Engineer: A lone arginine stands out, beside an aspartate in a helix, where this nanobody meets the quinol monooxygenase YgiN.

The target is: MTIIVAGKLLLKAGMREEFIEKSIPAILLARQNKACVDFSVSPDSVDANRVNIFEQWTTEEALTKFRDSGPESDTLSMVEVVDIKEFTL

The starting nanobody is: DVQLQESGGGLVQAGGSLRLSCAASGSPLIFLTVGWWRQAPGKEREFVARINVNGDISLADSVKGRFTISIDSAENTLALQMNRLKPEDTAVYYCFASLLGPYWGQGTQVTVSS

Co-folded model of the target and the binder:
């Protein structure tokens, strides 16, 4: 089973650098998970207030546990628009 | 500034119903993973219900058929309708919203008397 989580976040003006920095603990935790093939939060090359999300998981259980656990994060306060989808291949 | 505020908890007799609400400010809930967990005294926090980013709903086996989760996008609130309540449903109920990790509300107490 392959689950892709992909899309974009539009951030409040000036927040992108801090958002990415504060996302690093979640990225490192995900990449240590055996069911996580890849996990990235990347600045968009065109829109300075945009980040692009890509995640690949081998099981829905692992993705679900990751979403429901881990360190509490205040990155949500920096986000204006969430446009992310999950795709099961 | 994201805030999650739970309400609607209280005391109810077994077989009764309650509706929990979680009002969110600062960010729209409709495109996040959102849901409810609960914690009874002396027990670990347990999953109750979730809506993922695609709008797919998951419920713990212990609440299937009795609980319904929904989002009111106009009011930006997450709701948990709890029917046919049992004493074992007694717990503090926490709403959460998750992007890369969870952000938790402060909890609302639900007590079901027999």
């Amino acid at each position: 089973m392959t689950i892709i989580v992909a899309g974009k976040l539009l951030l409040k003006a000036g927040m992108r650098e801090e958002f990415i920095e504060k996302s690093i603990p979640a990225i490192l935790l995900a990449r240590q998970n055996k069911a996580c093939v890849d996990f990235s939060v990347s600045p968009d090359s065109v829109d300075a207030n945009r980040v692009n999300i890509f995640e690949q998981w081998t099981t829905e259980e692992a993705l679900t546990k990751f979403r429901d656990s881990g360190p509490e994060s205040d990155t949500l306060s920096m986000v204006e628009v969430v446009d992310i989808k999950e795709f099961t291949l | 500034d994201v805030q999650l505020q739970e309400s609607g908890g209280g005391l109810v007799q077994a077989g009764g119903s309650l509706r929990l609400s979680c009002a969110a400010s600062g960010s729209p809930l409709i495109f996040l993973t959102v849901g409810w967990w609960r914690q009874a005294p002396g027990k670990e926090r347990e999953f109750v219900a979730r809506i993922n980013v695609n709008g797919d709903i998951s419920l713990a086996d212990s609440v299937k058929g009795r609980f319904t989760i929904s989002i009111d996008s106009a009011e930006n609130t997450l709701a948990l309708q709890m029917n046919r309540l049992k004493p074992e449903d007694t717990a503090v109920y926490y709403c959460f919203a998750s992007l890369l990790g969870p952000y938790w509300g402060q909890g609302t107490q639900v007590t079901v008397s027999s």

Analyst: That is the target's R67, next to D68. Numbering is sequential along each chain, with no antibody scheme. Structures and binding effects alike come from computed models, not measurements. Each step mutates the nanobody's best design so far, the parent, which changes only when I say so.

Engineer: Is L32I neutral for binding?

Analyst: No, it's predicted to be beneficial, and it becomes the parent. In CDR1, isoleucine lies against target L76 and V82 just as leucine does, while binder F96 loses contact with target D68. The contacts don't explain the gain, though the different branching may fit better.

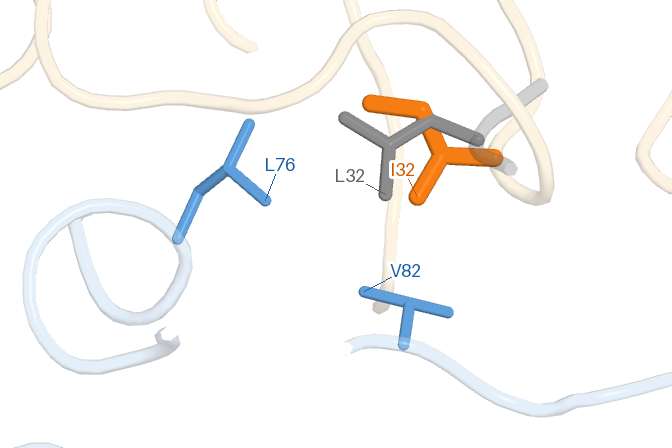
L32I by target L76 and V82, with the old side chain gray, the new one orange and target residues blue. Throughout, dashed lines are the polar contacts of just the one model drawn; a bond that most other predictions lack is treated as absent in the text.

Engineer: Quick sanity check on S98P+L100Y: gain, loss, or wash?

Analyst: A large predicted loss, with no reliable pose. In the parent's CDR3, S98 hydrogen-bonds to the backbone of target R67, and L100 sits against target F19, S23 and F39. Proline can't donate that bond, and tyrosine brings a hydroxyl into mostly nonpolar surroundings. Either could be responsible.

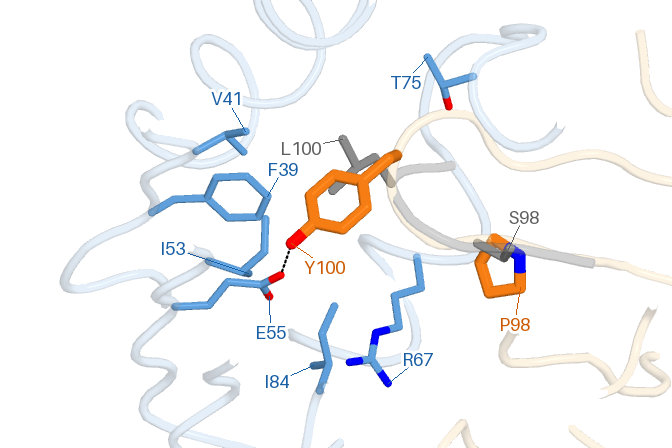
S98P+L100Y with target F39, V41, I53, E55, R67, T75 and I84.

Engineer: Is N52V+V53Y likely to hurt the interaction?

Analyst: Yes, it likely hurts badly. Position 52 in CDR2 only grazes the target either way. V53 rests on target K85 and E86, whereas tyrosine turns to I84 and R67, hydrogen-bonding to the latter. Binder N54 loses its bond to the backbone of target E86, so the pair may pull CDR2 off that strand.

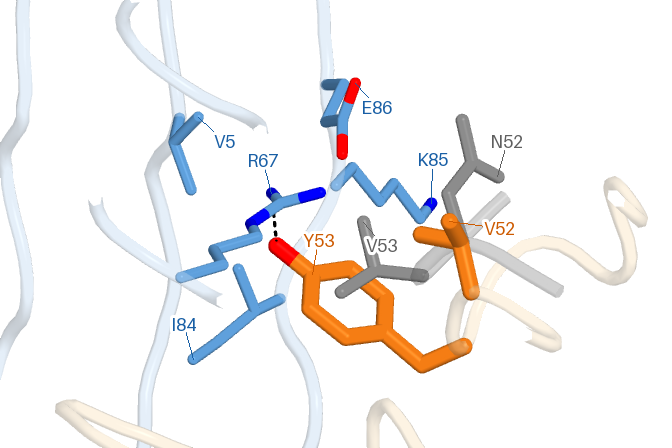
N52V+V53Y with target R67, I84, K85 and E86.

Engineer: Does V53P+N54S leave binding unchanged?

Analyst: No, the prediction is detrimental. Neither new residue keeps a steady hold on the target, so CDR2's contacts with target K85 and E86 disappear. Binder D56 also approaches the like-charged target E60. Proline may reshape the loop or serine may fall short; this step can't separate them.

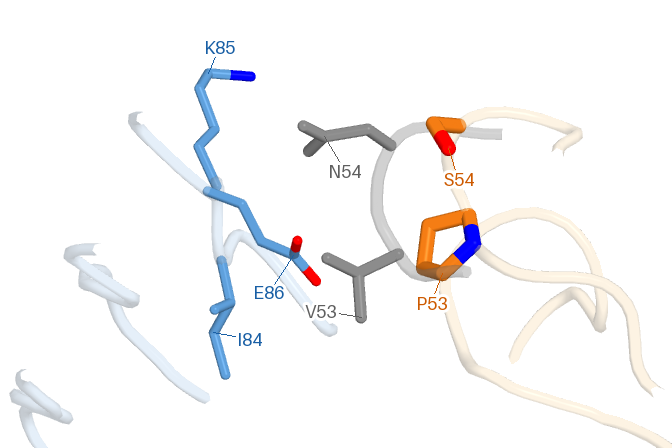
V53P+N54S with target I84, K85 and E86.

Engineer: L100S: gain, loss, or wash?

Analyst: A predicted loss. Leucine fills space by target F19, S23 and F39, but serine merely brushes A26, F66, S73 and T75. A small polar side chain probably leaves this hydrophobic pocket underfilled.

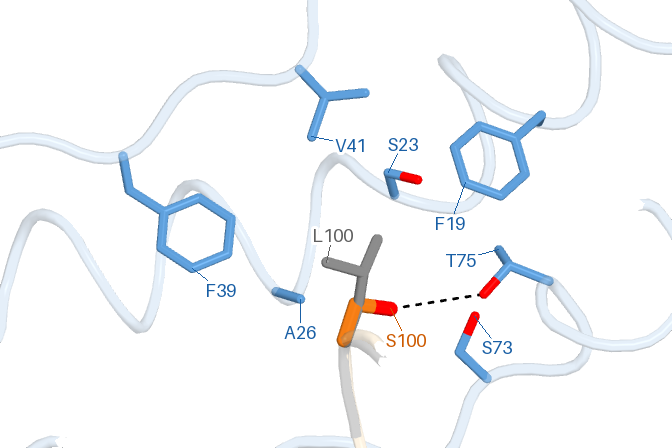
L100S with target F19, S23, A26, F39, S73 and T75.

Engineer: Would R50N+N54D harm the interaction?

Analyst: Yes, severely in the model, which can't place the binder with confidence. The parent's R50, in CDR2, lies along target T64 and forms a salt bridge with D68. Asparagine gives up that charge, while aspartate at 54 would put a negative charge beside target E86. Both are plausible causes.

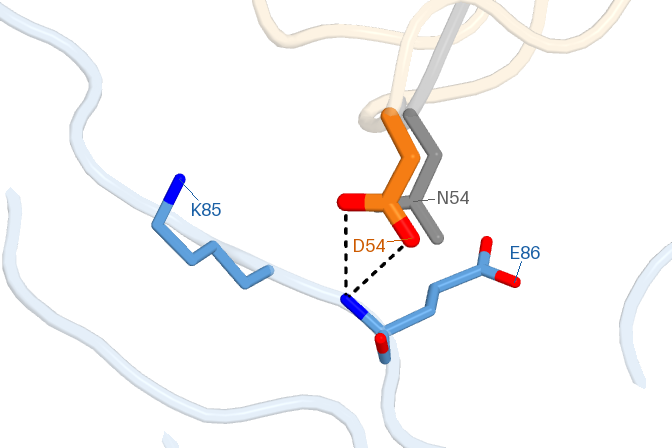
N54D with target K85 and E86.

Engineer: Is R50Y+A97L a neutral change?

Analyst: No, it's expected to be detrimental. Tyrosine keeps contact with target T64 and hydrogen-bonds to E60, but the D68 salt bridge goes. In CDR3, leucine at 97 presses on target L76, which alanine only skims. Binder W37 and L99 gain hydrogen bonds too. Perhaps these can't replace the charge pair, though neither mutation is isolated.

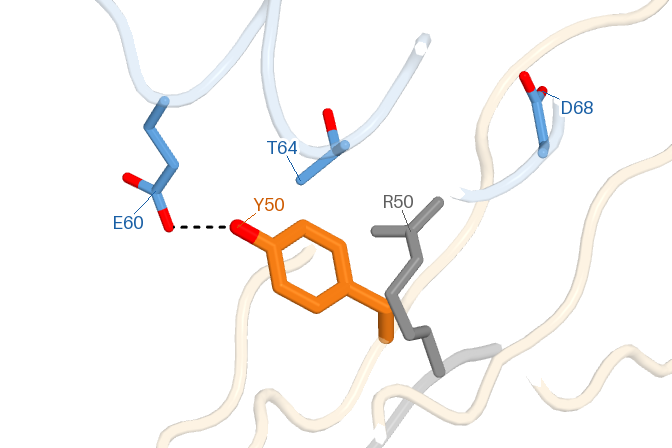
R50Y with target E60, T64 and D68.

Engineer: Sanity check on L99P: gain, loss, or wash?

Analyst: A heavy predicted loss, and no trustworthy pose emerges. L99 in CDR3 nestles among target L9, F19 and L76. Proline is shorter and constrains the backbone, so it probably sacrifices both that hydrophobic fit and the loop's shape.

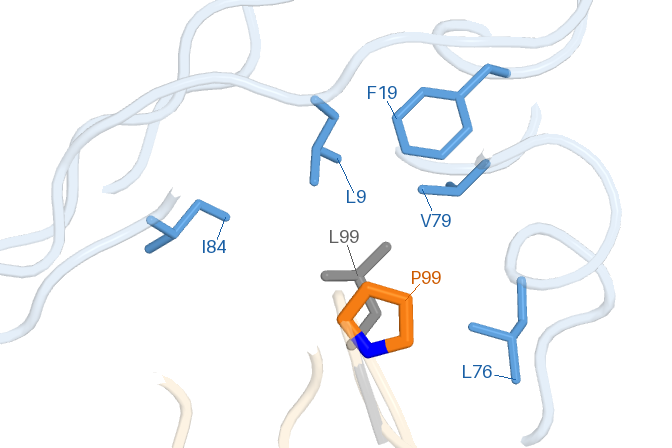
L99P with target L9, F19, L76, V79 and I84.

Engineer: Could L100N hurt the interaction?

Analyst: Yes, it likely does. Asparagine hydrogen-bonds to target S23 and touches A26, but gives up leucine's contacts with F19 and F39. As with serine, a polar group seems a poor trade for nonpolar bulk against those rings.

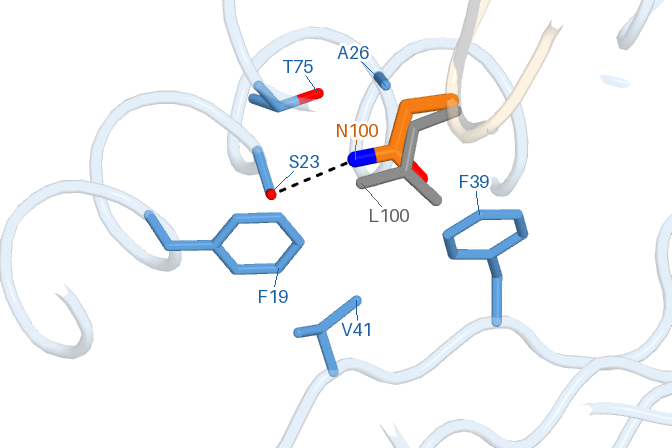
L100N with target F19, S23, A26, F39, V41 and T75.

Engineer: Is S98R neutral as far as binding goes?

Analyst: No, it's predicted to be very detrimental, leaving no dependable pose. Serine's bond to the backbone of target R67 suggests close quarters. Arginine may be too long there, and it would bring a positive charge near R67's own.

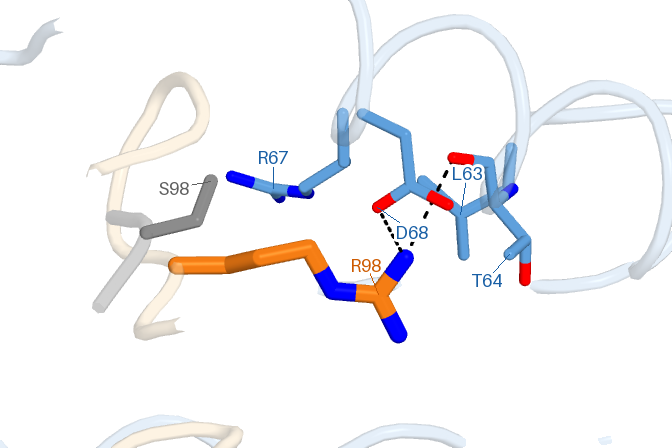
S98R with target L63, T64, R67 and D68.

Engineer: S27D+N52G: gain, loss, or wash?

Analyst: A loss, as modelled. In CDR1, position 27 trades a glancing contact with target L76 for equally faint ones with K12 and V79. Glycine at 52 drops a light touch on target E86. Such marginal contacts explain little, though glycine might loosen CDR2.

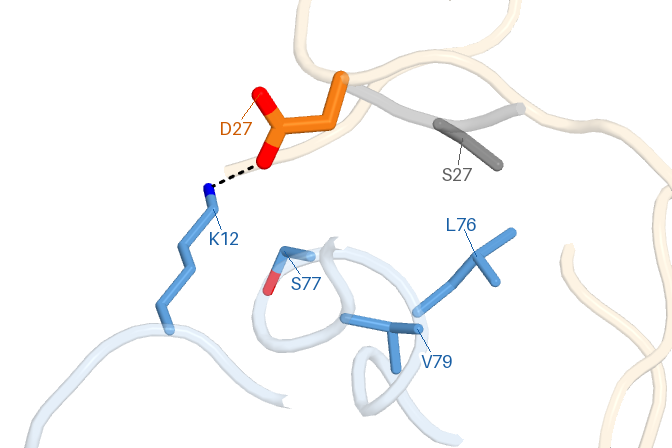
S27D with target K12, L76, S77 and V79.

Engineer: Is F31H+Y103N likely to damage the interaction?

Analyst: No, it should actually help, according to the prediction, and it becomes the parent. Histidine in CDR1 keeps phenylalanine's contact with target V82. At the end of CDR3, tyrosine skims target E72, S73 and D74, and asparagine skims S73 and L76. Binder F96 regains target D68. This step alone can't assign the credit.

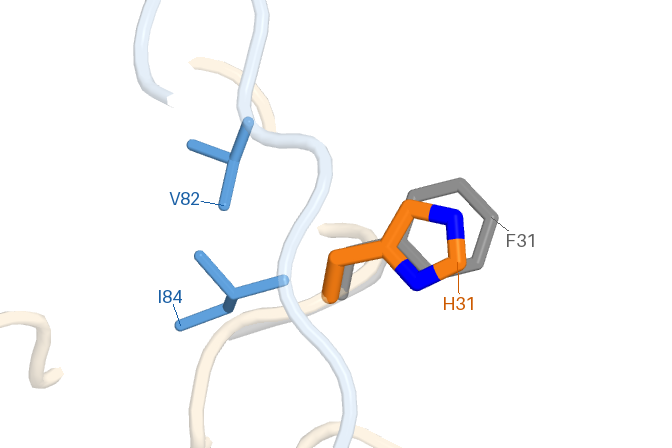
F31H with target V82 and I84.

Engineer: Is T33K a neutral mutation?

Analyst: No, it's computed to be detrimental. Like threonine, lysine at this CDR1 position leans on target R67, and it adds a salt bridge with D68 and a bond to T64's backbone. However, binder R50 loses its contact with T64. Lysine may be competing for a spot that R50 already serves.

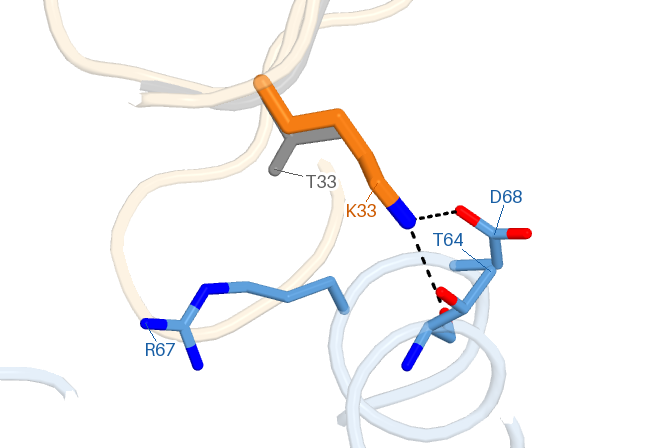
T33K with target T64, R67 and D68.

Engineer: Quick check on H31F: gain, loss, or wash?

Analyst: A predicted loss. This reversion retains N103, so it shows that histidine itself is favored in this parent. Both rings lie against target V82, and the contacts don't reveal why the smaller, more polar one fares better.

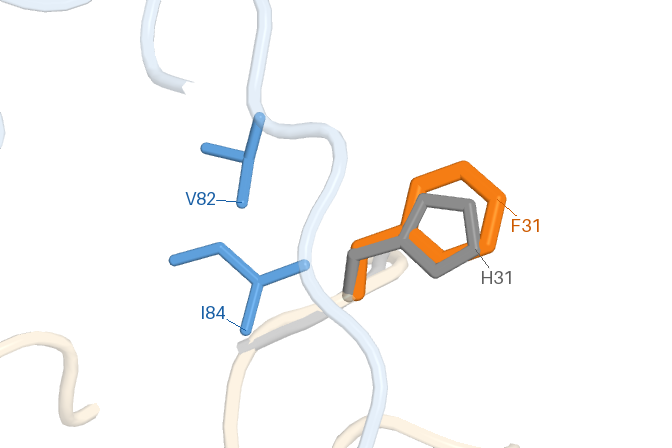
H31F with target V82 and I84.

Engineer: Would N103R hurt the interaction?

Analyst: No, the predicted interaction stays about the same, and the parent keeps N103. Where asparagine hardly engages the target, arginine rests on S73 and forms a salt bridge with D74. Binder W37 and P102 also gain hydrogen bonds. The cost of ordering and desolvating arginine may cancel the benefit.

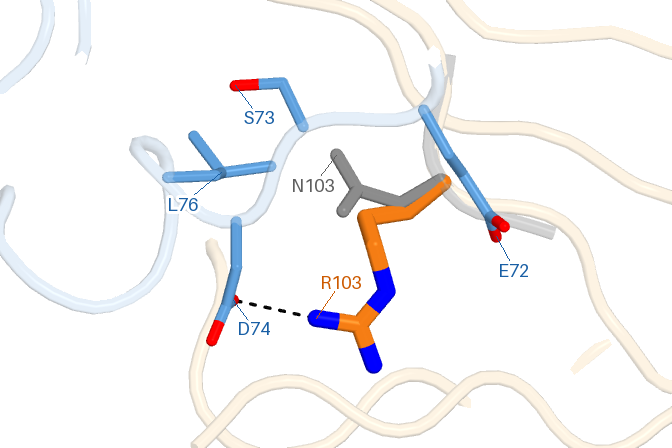
N103R with target E72, S73, D74 and L76.

Engineer: Is I30R neutral for binding?

Analyst: Yes, about neutral in the prediction, so I30 stays. Either side chain at this CDR1 position only grazes target V82, and a new bond from binder G26's backbone to target K12 brings no evident benefit. The position probably faces mostly solvent.

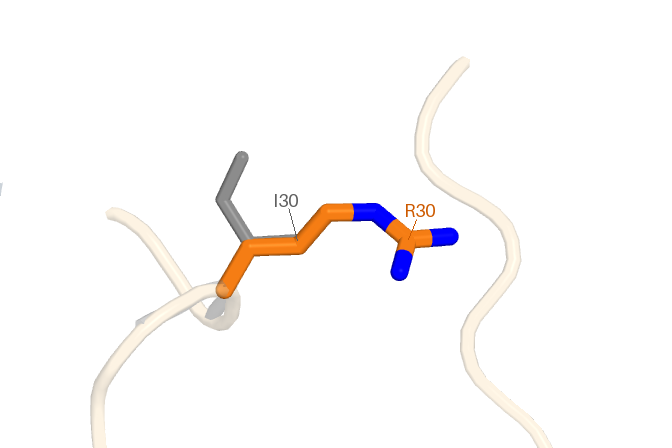
I30R, with no target residue close enough to draw.

Engineer: L100F: gain, loss, or wash?

Analyst: A predicted gain, and it becomes the parent. Leucine in the preceding design contacts target S23 and F39. Phenylalanine keeps those and reaches F19, A26, V41 and I53, while binder L99 gains a backbone hydrogen bond to target R67. The larger nonpolar ring seems to fill the pocket more completely, which fits the losses with serine and asparagine.

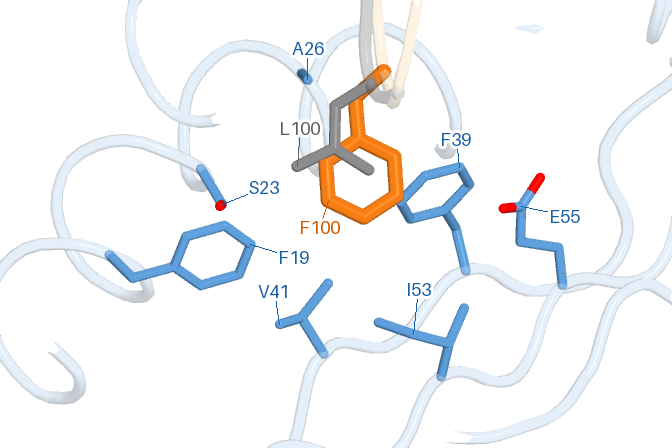
L100F with target F19, S23, A26, F39, V41, I53 and E55.

Engineer: Is P102T likely to harm the interaction?

Analyst: Yes, it likely does considerable harm. Proline in CDR3 lies across target D68, S69 and G70. Threonine swaps that for a backbone-to-backbone bond with P71, and binder F100 loses contact with target S23. Proline's rigid ring may both cover this stretch and hold the loop in position.

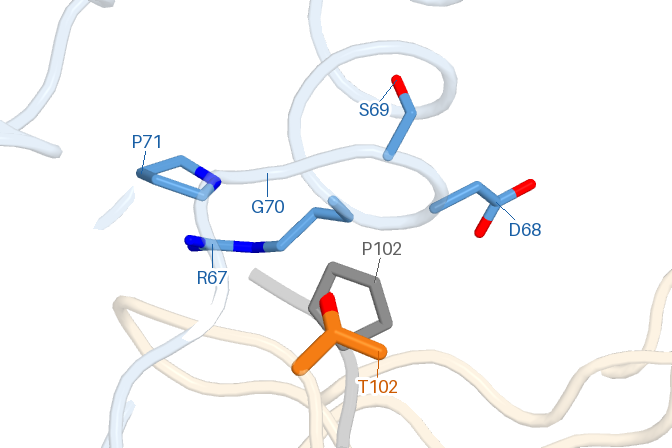
P102T with target R67, D68, S69, G70 and P71.

Engineer: Does I30A+P102T come out neutral?

Analyst: No, it's predicted to be strongly detrimental. Alanine, like isoleucine, scarcely meets target V82. Threonine now hydrogen-bonds to the backbone of target G70, P71 and S73, yet proline's packing is gone, and binder L99 loses target F19 and its bond to R67. Since P102T does similar harm alone, it is the likely cause.

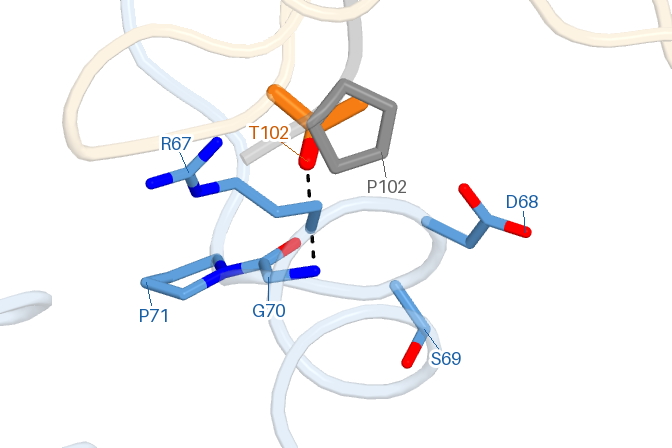
P102T, made together with I30A, beside target R67, D68, S69, G70 and P71.

Engineer: Which design comes out best overall?

Analyst: The one carrying F31H+L32I+L100F+Y103N. Its predicted binding is far better than the start's, and its interface is modelled with confidence.

Its sequence is: DVQLQESGGGLVQAGGSLRLSCAASGSPLIHITVGWWRQAPGKEREFVARINVNGDISLADSVKGRFTISIDSAENTLALQMNRLKPEDTAVYYCFASLFGPNWGQGTQVTVSS

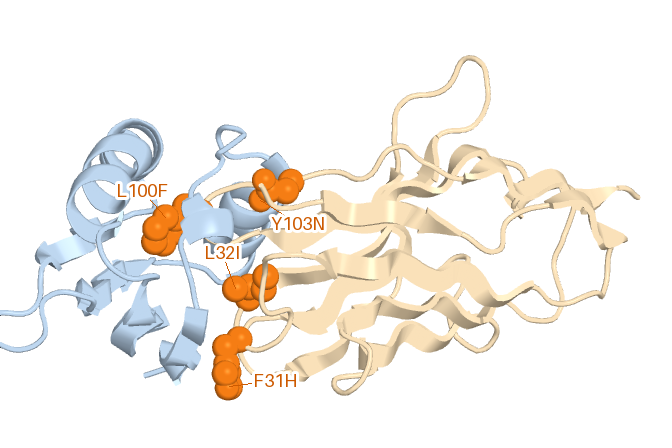
The final complex, with the target pale blue, the binder pale orange and side chains that differ from the start as orange spheres.

Engineer: So what does this target want from a binder?

Analyst: The predictions favor a hydrophobic CDR3 tip: leucine at 99 against target L9, F19 and L76, and phenylalanine at 100 in the pocket lined by F19, S23, A26, F39, V41 and I53. On either side, they favor a small serine at 98, bonded to target R67's backbone, and proline at 102 over D68 to G70.

In CDR2, they favor keeping R50 paired with target D68, and V53 and N54 against target E86, although those positions are only changed in pairs. In CDR1, histidine at 31 and isoleucine at 32 suit the surface around target V82. Positions 30 and 103 tolerate arginine without gain.

The predictions argue against small polar residues at 100, proline at 99, arginine at 98, lysine at 33 and threonine at 102. Above all, they discourage trading close nonpolar packing for extra hydrogen bonds.